# Shaping a minibinder against a bacterial nucleotide-binding protein

The target is a bacterial nucleotide-binding protein: MITSVDTNIILDLLIPGEPFSESSKVLLDRHLAKGKLIICEVVFAELAAGFPTEEELGCFLADTGMKVVSSNDRALFLAGSRWAEYSRRSARSRLLCGKCGHAFEVSCPECGTILGKRLHVLADFLIGAHALVQADCLLSRDLGLYRTYFADLKVVNSI

The starting design is a 92-residue minibinder: MSRLRRLRAAQRVMPYAYRLYRLLRDGASDEALEALAEELERNDFTEEEIAEVLEMAKHYQSLLLPFSNPEYFDRALDRFRRIVRRYRRRRR

Structure prediction before any mutation:
């Protein structure tokens, strides 16, 4: 079994006092026992913001049993396709709540200008597409975007 | 967004805490521990930040790779705390 890991699961381990630290550790240990833990290059880059050297991040990944597996062309194209679908919906509609999907409008409190749809970073689409193409599931606590644009992806967020 | 914000909030302390955890886990020499203490002083870590580094290192021991001898880890952590105090006293 190949399991891709999202950044938020890893941050649950790295940042003390998080309510999900122990449950995220249990999830990682169970999936490592079933096979391999992988991360895509986007997750690697996000983690690199918190480590002073590549060697130190590499040590952390080795210690936790996570291996970097770069996105292939099929994953990259899929990411762009799903992101384009999101961008089209955002340009034509109100903002969507990531938890419940409710559509709403936000205006600037200073001038009243209706704010355009906040464009999500392509990163989430890259992570989802990599997991769908190159893994069996994704460990992540962020379900909202994946429910809508990666309904075909198995996302695991709890024991 | 929330991932980057969480990481930025921890990024000053977390790498040093993880490095301390590894050094103590692997039975690093006093020279390696002194090198880390000196680096914390060069980067102007406050007493509060140093306390956070120690607390995060203990968090990693208890969560990620718990050892069969947690008393050894606590003694090693106390040894590092004394090394840091010596460096801070030299600067006064």
């Amino acid at each position: 079994m190949i399991t891709s890991v999202d950044t938020n699961i890893i941050l649950d381990l790295l940042i003390p006092g998080e309510p999900f630290s122990e449950s995220s550790k249990v999830l990682l240990d169970r999936h490592l026992a079933k096979g391999k833990l992988i991360i895509c290059e986007v997750v690697f880059a996000e983690l690199a913001a918190g480590f002073p050297t590549e060697e130190e991040l590499g040590c952390f990944l080795a210690d936790t049993g996570m291996k970097v597996v770069s996105s292939n062309d099929r994953a990259l194209f899929l990411a762009g396709s799903r992101w384009a679908e999101y961008s089209r919906r955002s340009a034509r509609s109100r903002l969507l709540c990531g938890k419940c999907g409710h559509a709403f409008e936000v205006s600037c409190p200073e001038c009243g200008t209706i704010l355009g749809k906040r464009l999500h970073v392509l990163a989430d689409f890259l992570i989802g597409a990599h997991a769908l193409v190159q893994a069996d599931c994704l460990l992540s606590r962020d379900l909202g975007l994946y429910r809508t644009y990666f309904a075909d992806l198995k996302v695991v967020n709890s024991i | 967004m929330s991932r980057l914000r969480r990481l930025r909030a921890a990024q000053r302390v977390m790498p040093y805490a993880y490095r301390l955890y590894r050094l103590l886990r692997d039975g690093a020499s006093d020279e390696a521990l002194e090198a880390l203490a000196e680096e914390l002083e060069r980067n102007d870590f406050t007493e509060e930040e140093i306390a956070e580094v120690l607390e995060m290192a203990k968090h990693y021991q208890s969560l990620l790779l718990p050892f069969s001898n947690p008393e050894y880890f606590d003694r090693a952590l106390d040894r590092f705390r004394r090394i840091v105090r010596r460096y801070r006293r030299r600067r006064r």

On the target, Asp6, Glu46 and Asp124 form an acidic cluster. Nearby runs a greasy stretch of Leu11, Leu13, Leu14, Ile15 and Pro16, alongside Gly50, Phe51, Pro52 and Phe60. Glu22, Glu56 and Asp63 add further negative charge. The binder meets this surface with its N-terminal loop and helices 1 and 3.

All structures and binding effects here come from computer prediction, with no laboratory test behind them. Each candidate is built on the best design so far, the incumbent, and compared with it.

## Helix 1 and its neighbours

The first candidate is A10Y, where the binder's Ala10 rests against the target's Ile15. Carrying A10Y, the binder probably binds no differently from the incumbent, so alanine stays. Tyr10 also touches Ile15, and its ring finds no new partner.

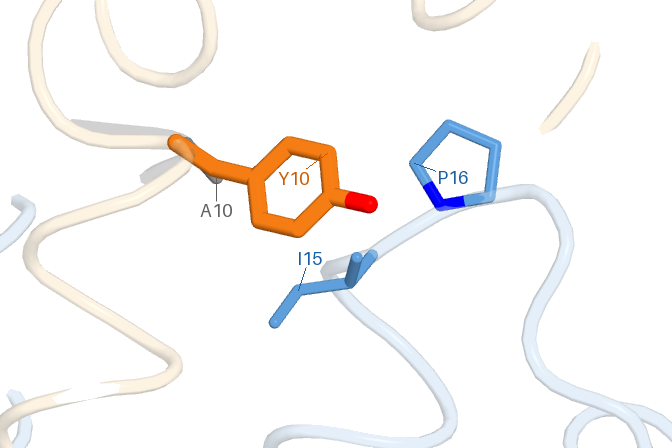
A10Y beside the target's Ile15 and Pro16, with the old side chain gray, the new one orange and target residues blue. Throughout, dashed lines are the polar contacts of just the one model drawn; some don't hold up in repeat predictions, and the text doesn't count them.

Next come R3M, R19E, H59L and L64N. The binder's Arg3 forms salt bridges with the acidic cluster, and its Arg19 with the target's Glu56. Its His59 hydrogen-bonds to the backbone of target Leu13, and its Leu64 lies against target Lys25. With these swaps in place, predicted binding is far weaker, and they are dropped. No reliable pose emerges. Trading positive charge for negative on an acidic surface may hurt, but no swap can be singled out.

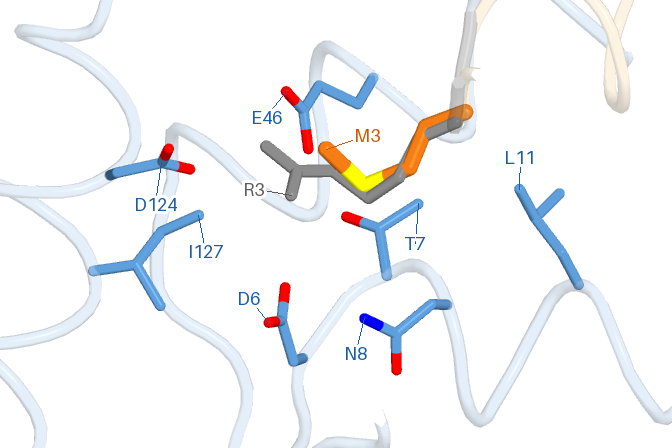
R3M with the target's Asp6, Glu46 and Asp124.

Another candidate combines R3K, Y18F, R25E and L65F. Binder Arg3 sits at the acidic cluster, Tyr18 and Arg25 both bond to the target's Asp63, and Leu65 has no lasting partner. The binder bearing them is predicted to engage the target far less tightly and is discarded. Its placement is uncertain, though the chemistry suggests trouble at target Asp63: phenylalanine lacks tyrosine's hydroxyl, and glutamate would repel it.

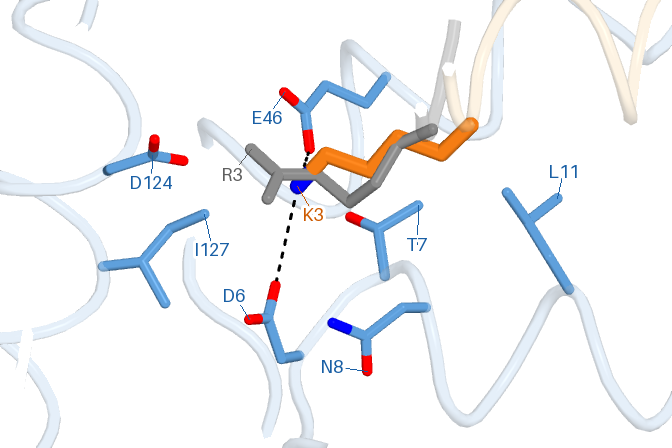
R3K with the target's Asp6, Glu46 and Asp124.

M14F and R22E follow. The binder's Met14 nestles among target Leu14, Gly50 and Phe51, while its Arg22 touches target Cys59 and pairs with Asp63. Binding drops steeply, per the model, and the incumbent stays. With no trustworthy pose, an oversized ring and a reversed charge are both plausible causes.

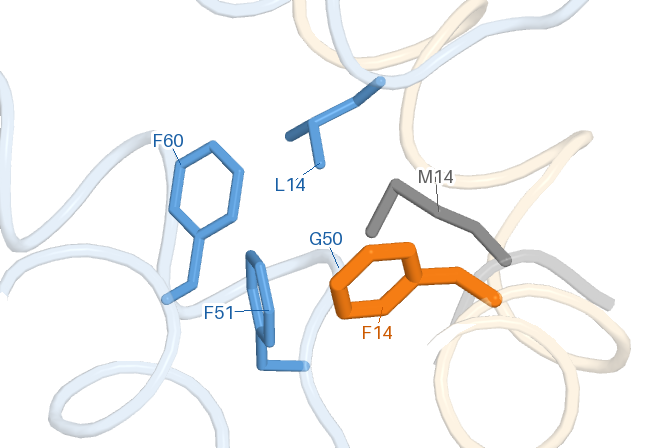
M14F among the target's Leu14, Gly50, Phe51 and Phe60.

Y18R alone replaces the binder tyrosine that leans on target Phe60 and hydrogen-bonds to Asp63. Carrying Y18R, the binder is probably far weaker, so tyrosine is kept. The complex cannot be modelled with confidence. Arginine could in principle pair with the aspartate, so the loss suggests that the aromatic ring matters.

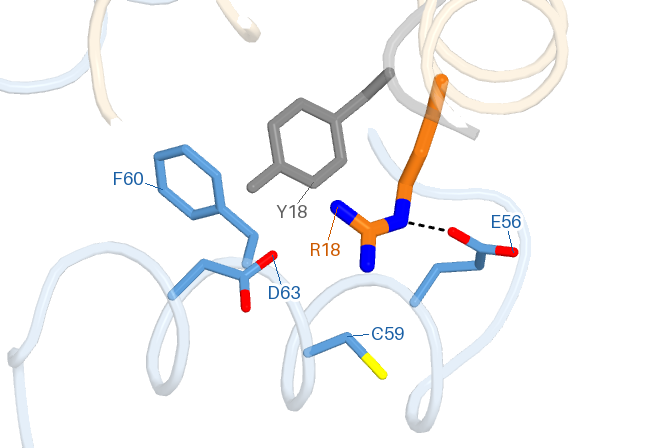
Y18R near the target's Glu56, Cys59, Phe60 and Asp63.

## Helix 3 and the edges of the site

S62R changes a helix 3 serine that has no steady hold on the target. With S62R in place, predicted binding is stronger, and this becomes the incumbent. The binder's Arg62 forms a salt bridge with target Glu22, apparently reaching a charge that serine is too short to use.

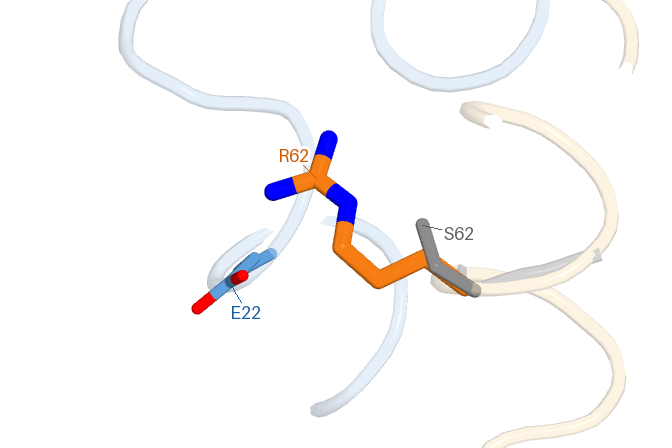
S62R with the target's Glu22.

Then come R3K, R25Y, Y60H and R62K. The binder's arginines at 3, 25 and 62 pair with the acidic cluster, Asp63 and Glu22 respectively, and its Tyr60 touches target Leu14 and hydrogen-bonds to its backbone. The binder bearing these swaps is expected to engage less tightly and is set aside. Its Lys3 and His60 fill their predecessors' roles, but Tyr25 and Lys62 lose their salt bridges, which may account for the decline.

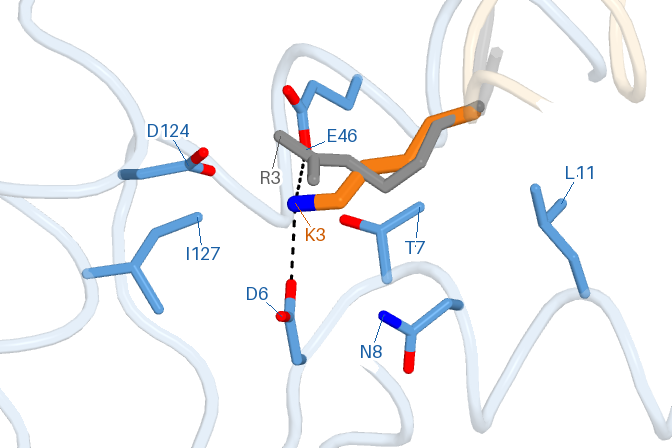
R3K beside the target's Asp6, Thr7, Glu46 and Asp124.

Y60Q alone alters that tyrosine on the target's Leu14. Binding rises, per the model, and the swap joins the incumbent. The binder's Gln60 keeps both the packing and the backbone hydrogen bond. Elsewhere, binder Arg3 and Leu4 settle against target Glu46, and binder Arg6 is no longer close to the like-charged target Arg141, although some other polar contacts lapse. The slimmer side chain may let the binder seat itself better.

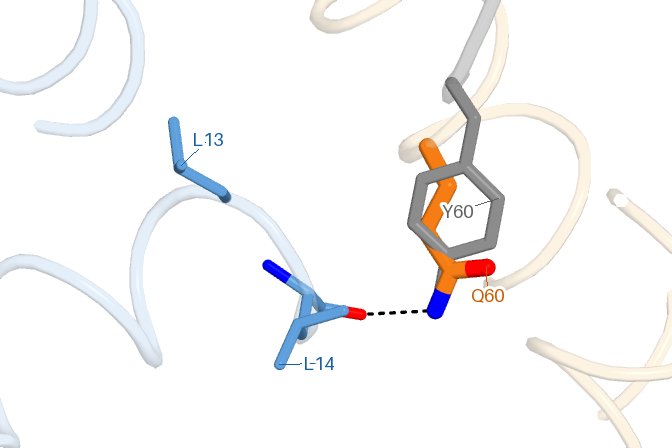
Y60Q with the target's Leu13 and Leu14.

## The N-terminal end and the acidic cluster

L7T replaces the binder leucine that lies against target Leu11, Glu46 and Ala49. Carrying L7T, the binder is probably much weaker than the incumbent, which stays. Its Thr7 has no stable target contact, and its Arg3 and Arg6 lose their hold on target Asn8. A short, polar side chain seems unable to anchor this end of the helix.

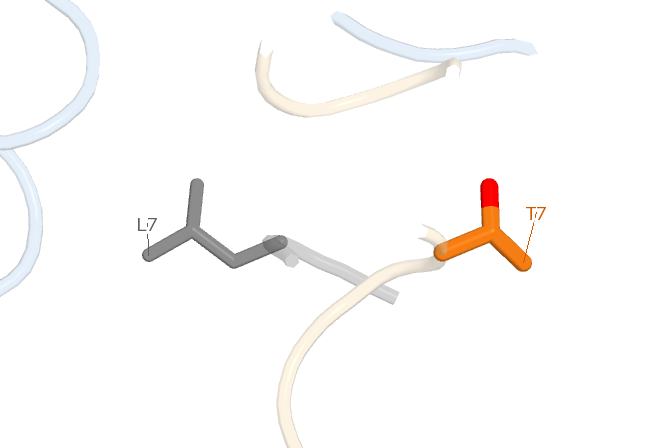
L7T, with the old binder laid onto the new pose and no target residue near enough to draw.

R3A, Q11A, M14L and R42E arrive together. Binder Arg3 bridges the acidic cluster, Gln11 grazes target Ala49, Met14 touches target Leu14, Ile15, Gly50 and Phe51, and Arg42 has no regular partner. With these in place, predicted binding is about the same, and none is adopted. The binder's Ala3 touches only target Thr7, while its Leu14 keeps target Leu14 and Gly50. The lost salt bridges may be worth less than they look, perhaps because charges must shed water to pair, unless the other swaps compensate.

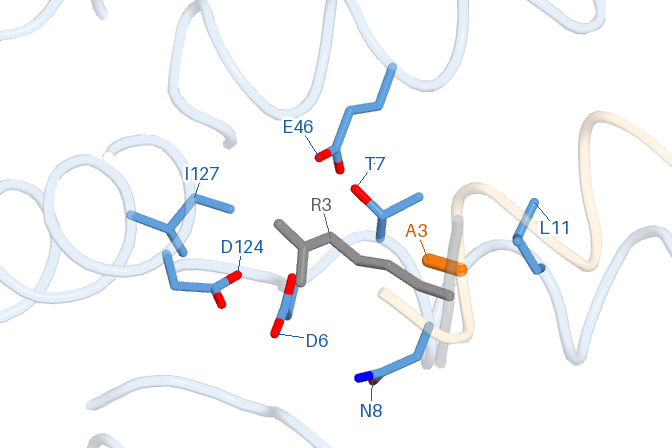
R3A with the target's Asp6, Thr7, Glu46 and Asp124.

The next set is R3K, M14A, M56F and L64A. Binder Arg3 and Met14 start as just described, while Met56 covers target Ile15 and Pro16, and Leu64 meets target Leu13. The binder bearing them is modelled as engaging far less tightly and is dropped. Its Phe56 keeps both partners, but Lys3 and Ala64 lose touch, and Ala14 retains only target Leu14. Reduced hydrophobic packing is a likely contributor.

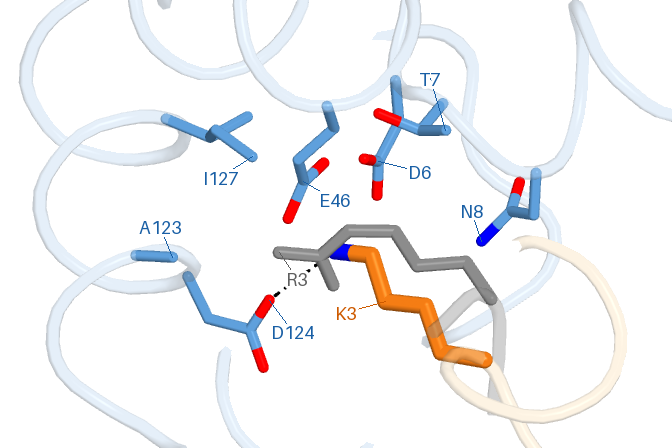
R3K with the target's Asp6, Glu46, Ala123 and Asp124.

L7A, R19I, R25G and H59Y follow. Binder Leu7 sits by target Leu11, Arg19 touches Glu56, and Arg25 pairs with Asp63. Binder His59 lies along target Leu14 to Pro16, hydrogen-bonding to the backbone of Asp12 and Ile15. Binding falls sharply, per the model, so the incumbent stands. No dependable pose is found. Shortening Leu7 is a suspect, given L7T, but the other swaps could contribute.

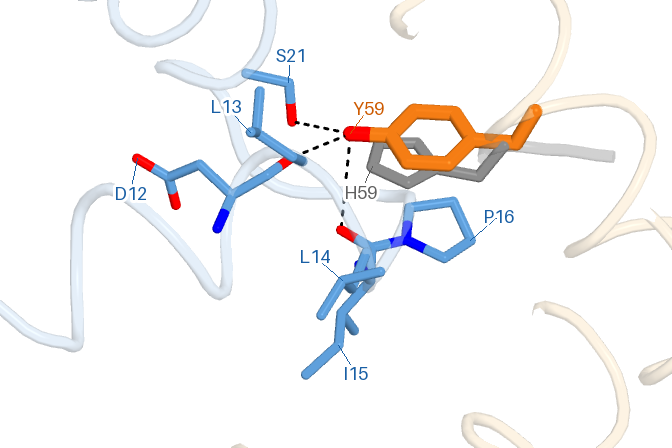
H59Y beside the target's Asp12 to Pro16 and Ser21.

## Around the greasy stretch

M14I alone changes the binder methionine that spans target Leu14, Ile15, Gly50 and Phe51. Carrying M14I, the binder is probably no stronger or weaker, and methionine remains. Its Ile14 keeps target Ile15 and Phe51, suggesting that a medium-sized hydrophobic side chain need not reach every neighbour.

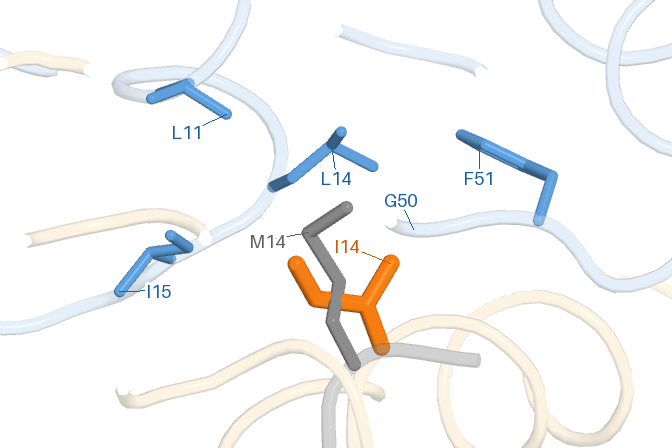
M14I among the target's Leu14, Ile15, Gly50 and Phe51.

A51E alters a helix 3 alanine with no consistent target contact. With A51E in place, computed binding is about the same, and the swap is not kept. The binder's Glu51 finds no partner either, which presumably makes its charge harmless.

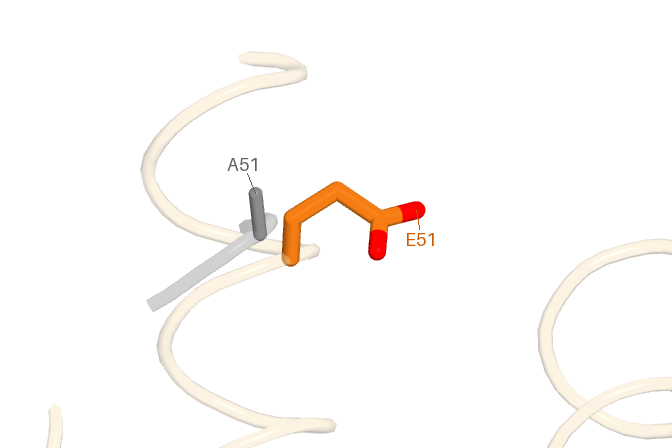
A51E, with no target residue close enough to draw.

R6N comes with P15I. The binder's Arg6 pairs with target Asp12, hydrogen-bonds to the Asn8 backbone and touches Leu11 and Glu18. Its Pro15 lies against target Gly50 and Pro52. The binder bearing both is predicted to engage far less tightly and is discarded. No convincing pose is available: asparagine may be too short, or isoleucine may spoil the local shape that proline sets.

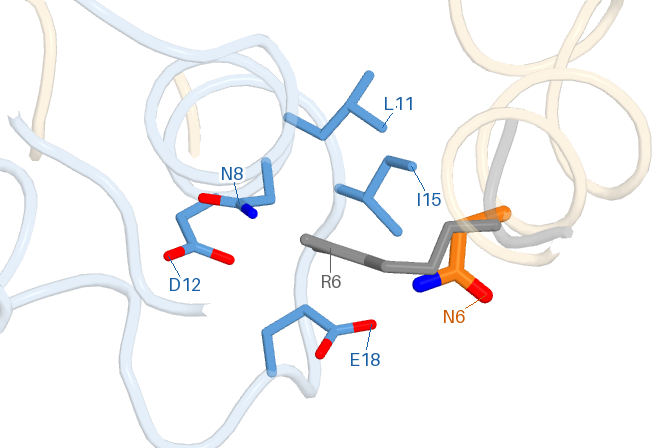
R6N with the target's Asn8, Leu11, Asp12 and Glu18.

R6Q and L63M change that same arginine and the binder leucine that touches target Leu13, Ser21 and Glu22. Binding rises, per the model, giving a new incumbent. The binder's Gln6 hydrogen-bonds to both Asp12 and Arg141 on the target and rests on Leu11, Ile15 and Glu18. Its Met63 keeps target Leu13 and Ser21 and reaches Lys25, adding a backbone hydrogen bond. A neutral amide plausibly suits a spot between opposite charges, but either swap could supply the gain.

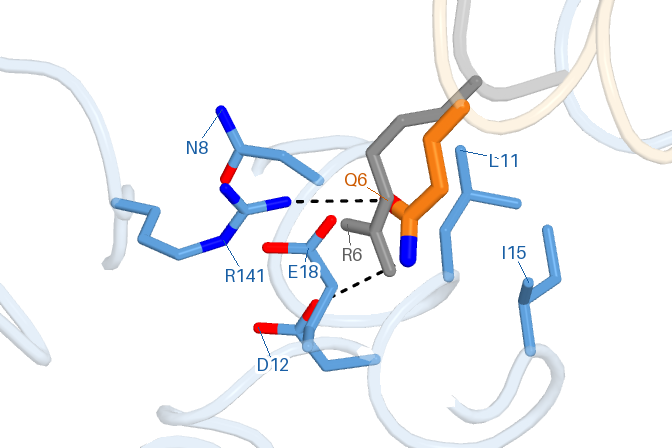
R6Q with the target's Leu11, Asp12, Ile15 and Arg141.

M14L returns with R75E. Binder Met14 still spans target Leu14, Ile15, Gly50 and Phe51, while Arg75, on helix 4, has no lasting target contact. Carrying both, the binder probably matches the incumbent, which stays. Its Leu14 touches target Ile15 and Gly50, and its Glu75 has no partner. Leucine again looks like an adequate stand-in for methionine.

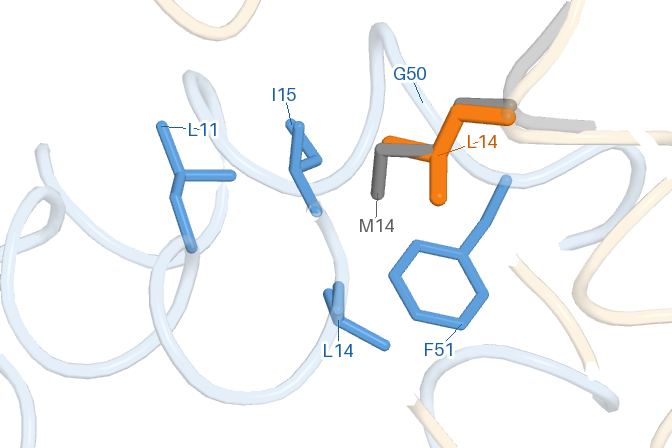
M14L among the target's Leu14, Ile15, Gly50 and Phe51.

M14L is then combined with R25K, V53A and V84A. Binder Met14 has the same neighbours, Arg25 pairs with target Asp63, and neither valine steadily contacts the target. With these swaps in place, predicted binding is stronger, and all are kept. The binder's Leu14 again meets target Ile15 and Gly50, Lys25 gives up the salt bridge, and the alanines make no steady target contact. These contacts do not explain the gain.

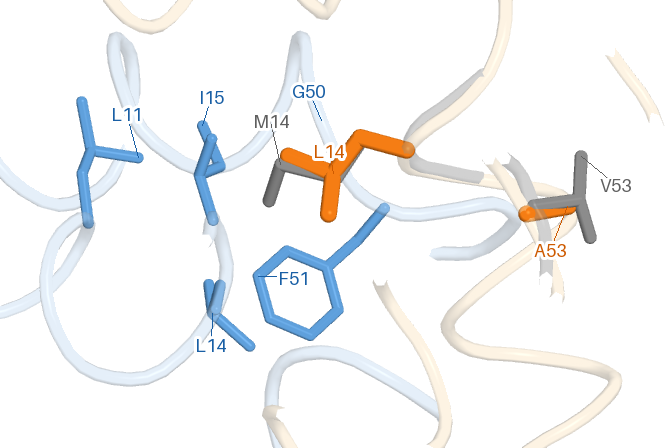
M14L and V53A, with the target's Leu11, Leu14, Ile15, Gly50 and Phe51.

## The whole interface

That candidate is the best overall. It carries R6Q, M14L, R25K, V53A, Y60Q, S62R, L63M and V84A, and is predicted to bind far better than the start, with a confidently modelled interface.

Its sequence is: MSRLRQLRAAQRVLPYAYRLYRLLKDGASDEALEALAEELERNDFTEEEIAEALEMAKHQQRMLLPFSNPEYFDRALDRFRRIARRYRRRRR

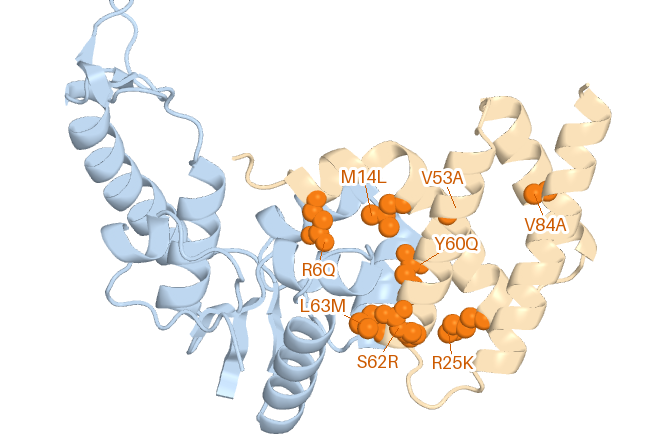
The final complex, with the target pale blue, the binder pale orange and side chains that differ from the start as orange spheres.

## What this target wants

On binder helix 1, the predictions favor leucine at 7, against target Leu11, and tyrosine at 18, against target Leu14, Phe51 and Phe60. Position 14 accepts methionine, leucine or isoleucine. Glutamine fits at 6, between target Asp12 and Arg141, though it is only tested alongside L63M.

On helix 3, they favor glutamine at 60, bonding to the backbone of target Leu14, and arginine at 62, reaching target Glu22. The best design also holds the greasy stretch with its Met56, His59, Met63 and Leu64, none of them tested alone.

Salt bridges appear unequal in value. Adding one at binder position 62 improves predicted binding, while those at 3 and 25 can be lost, at least in combination with other swaps.

The predictions argue most clearly against shortening binder Leu7 or trading Tyr18 for arginine. More tentatively, since these swaps come in groups, they discourage alanine or phenylalanine at 14, replacing Pro15 or His59, and glutamate at 19, 22 or 25, facing the target's Glu56 and Asp63.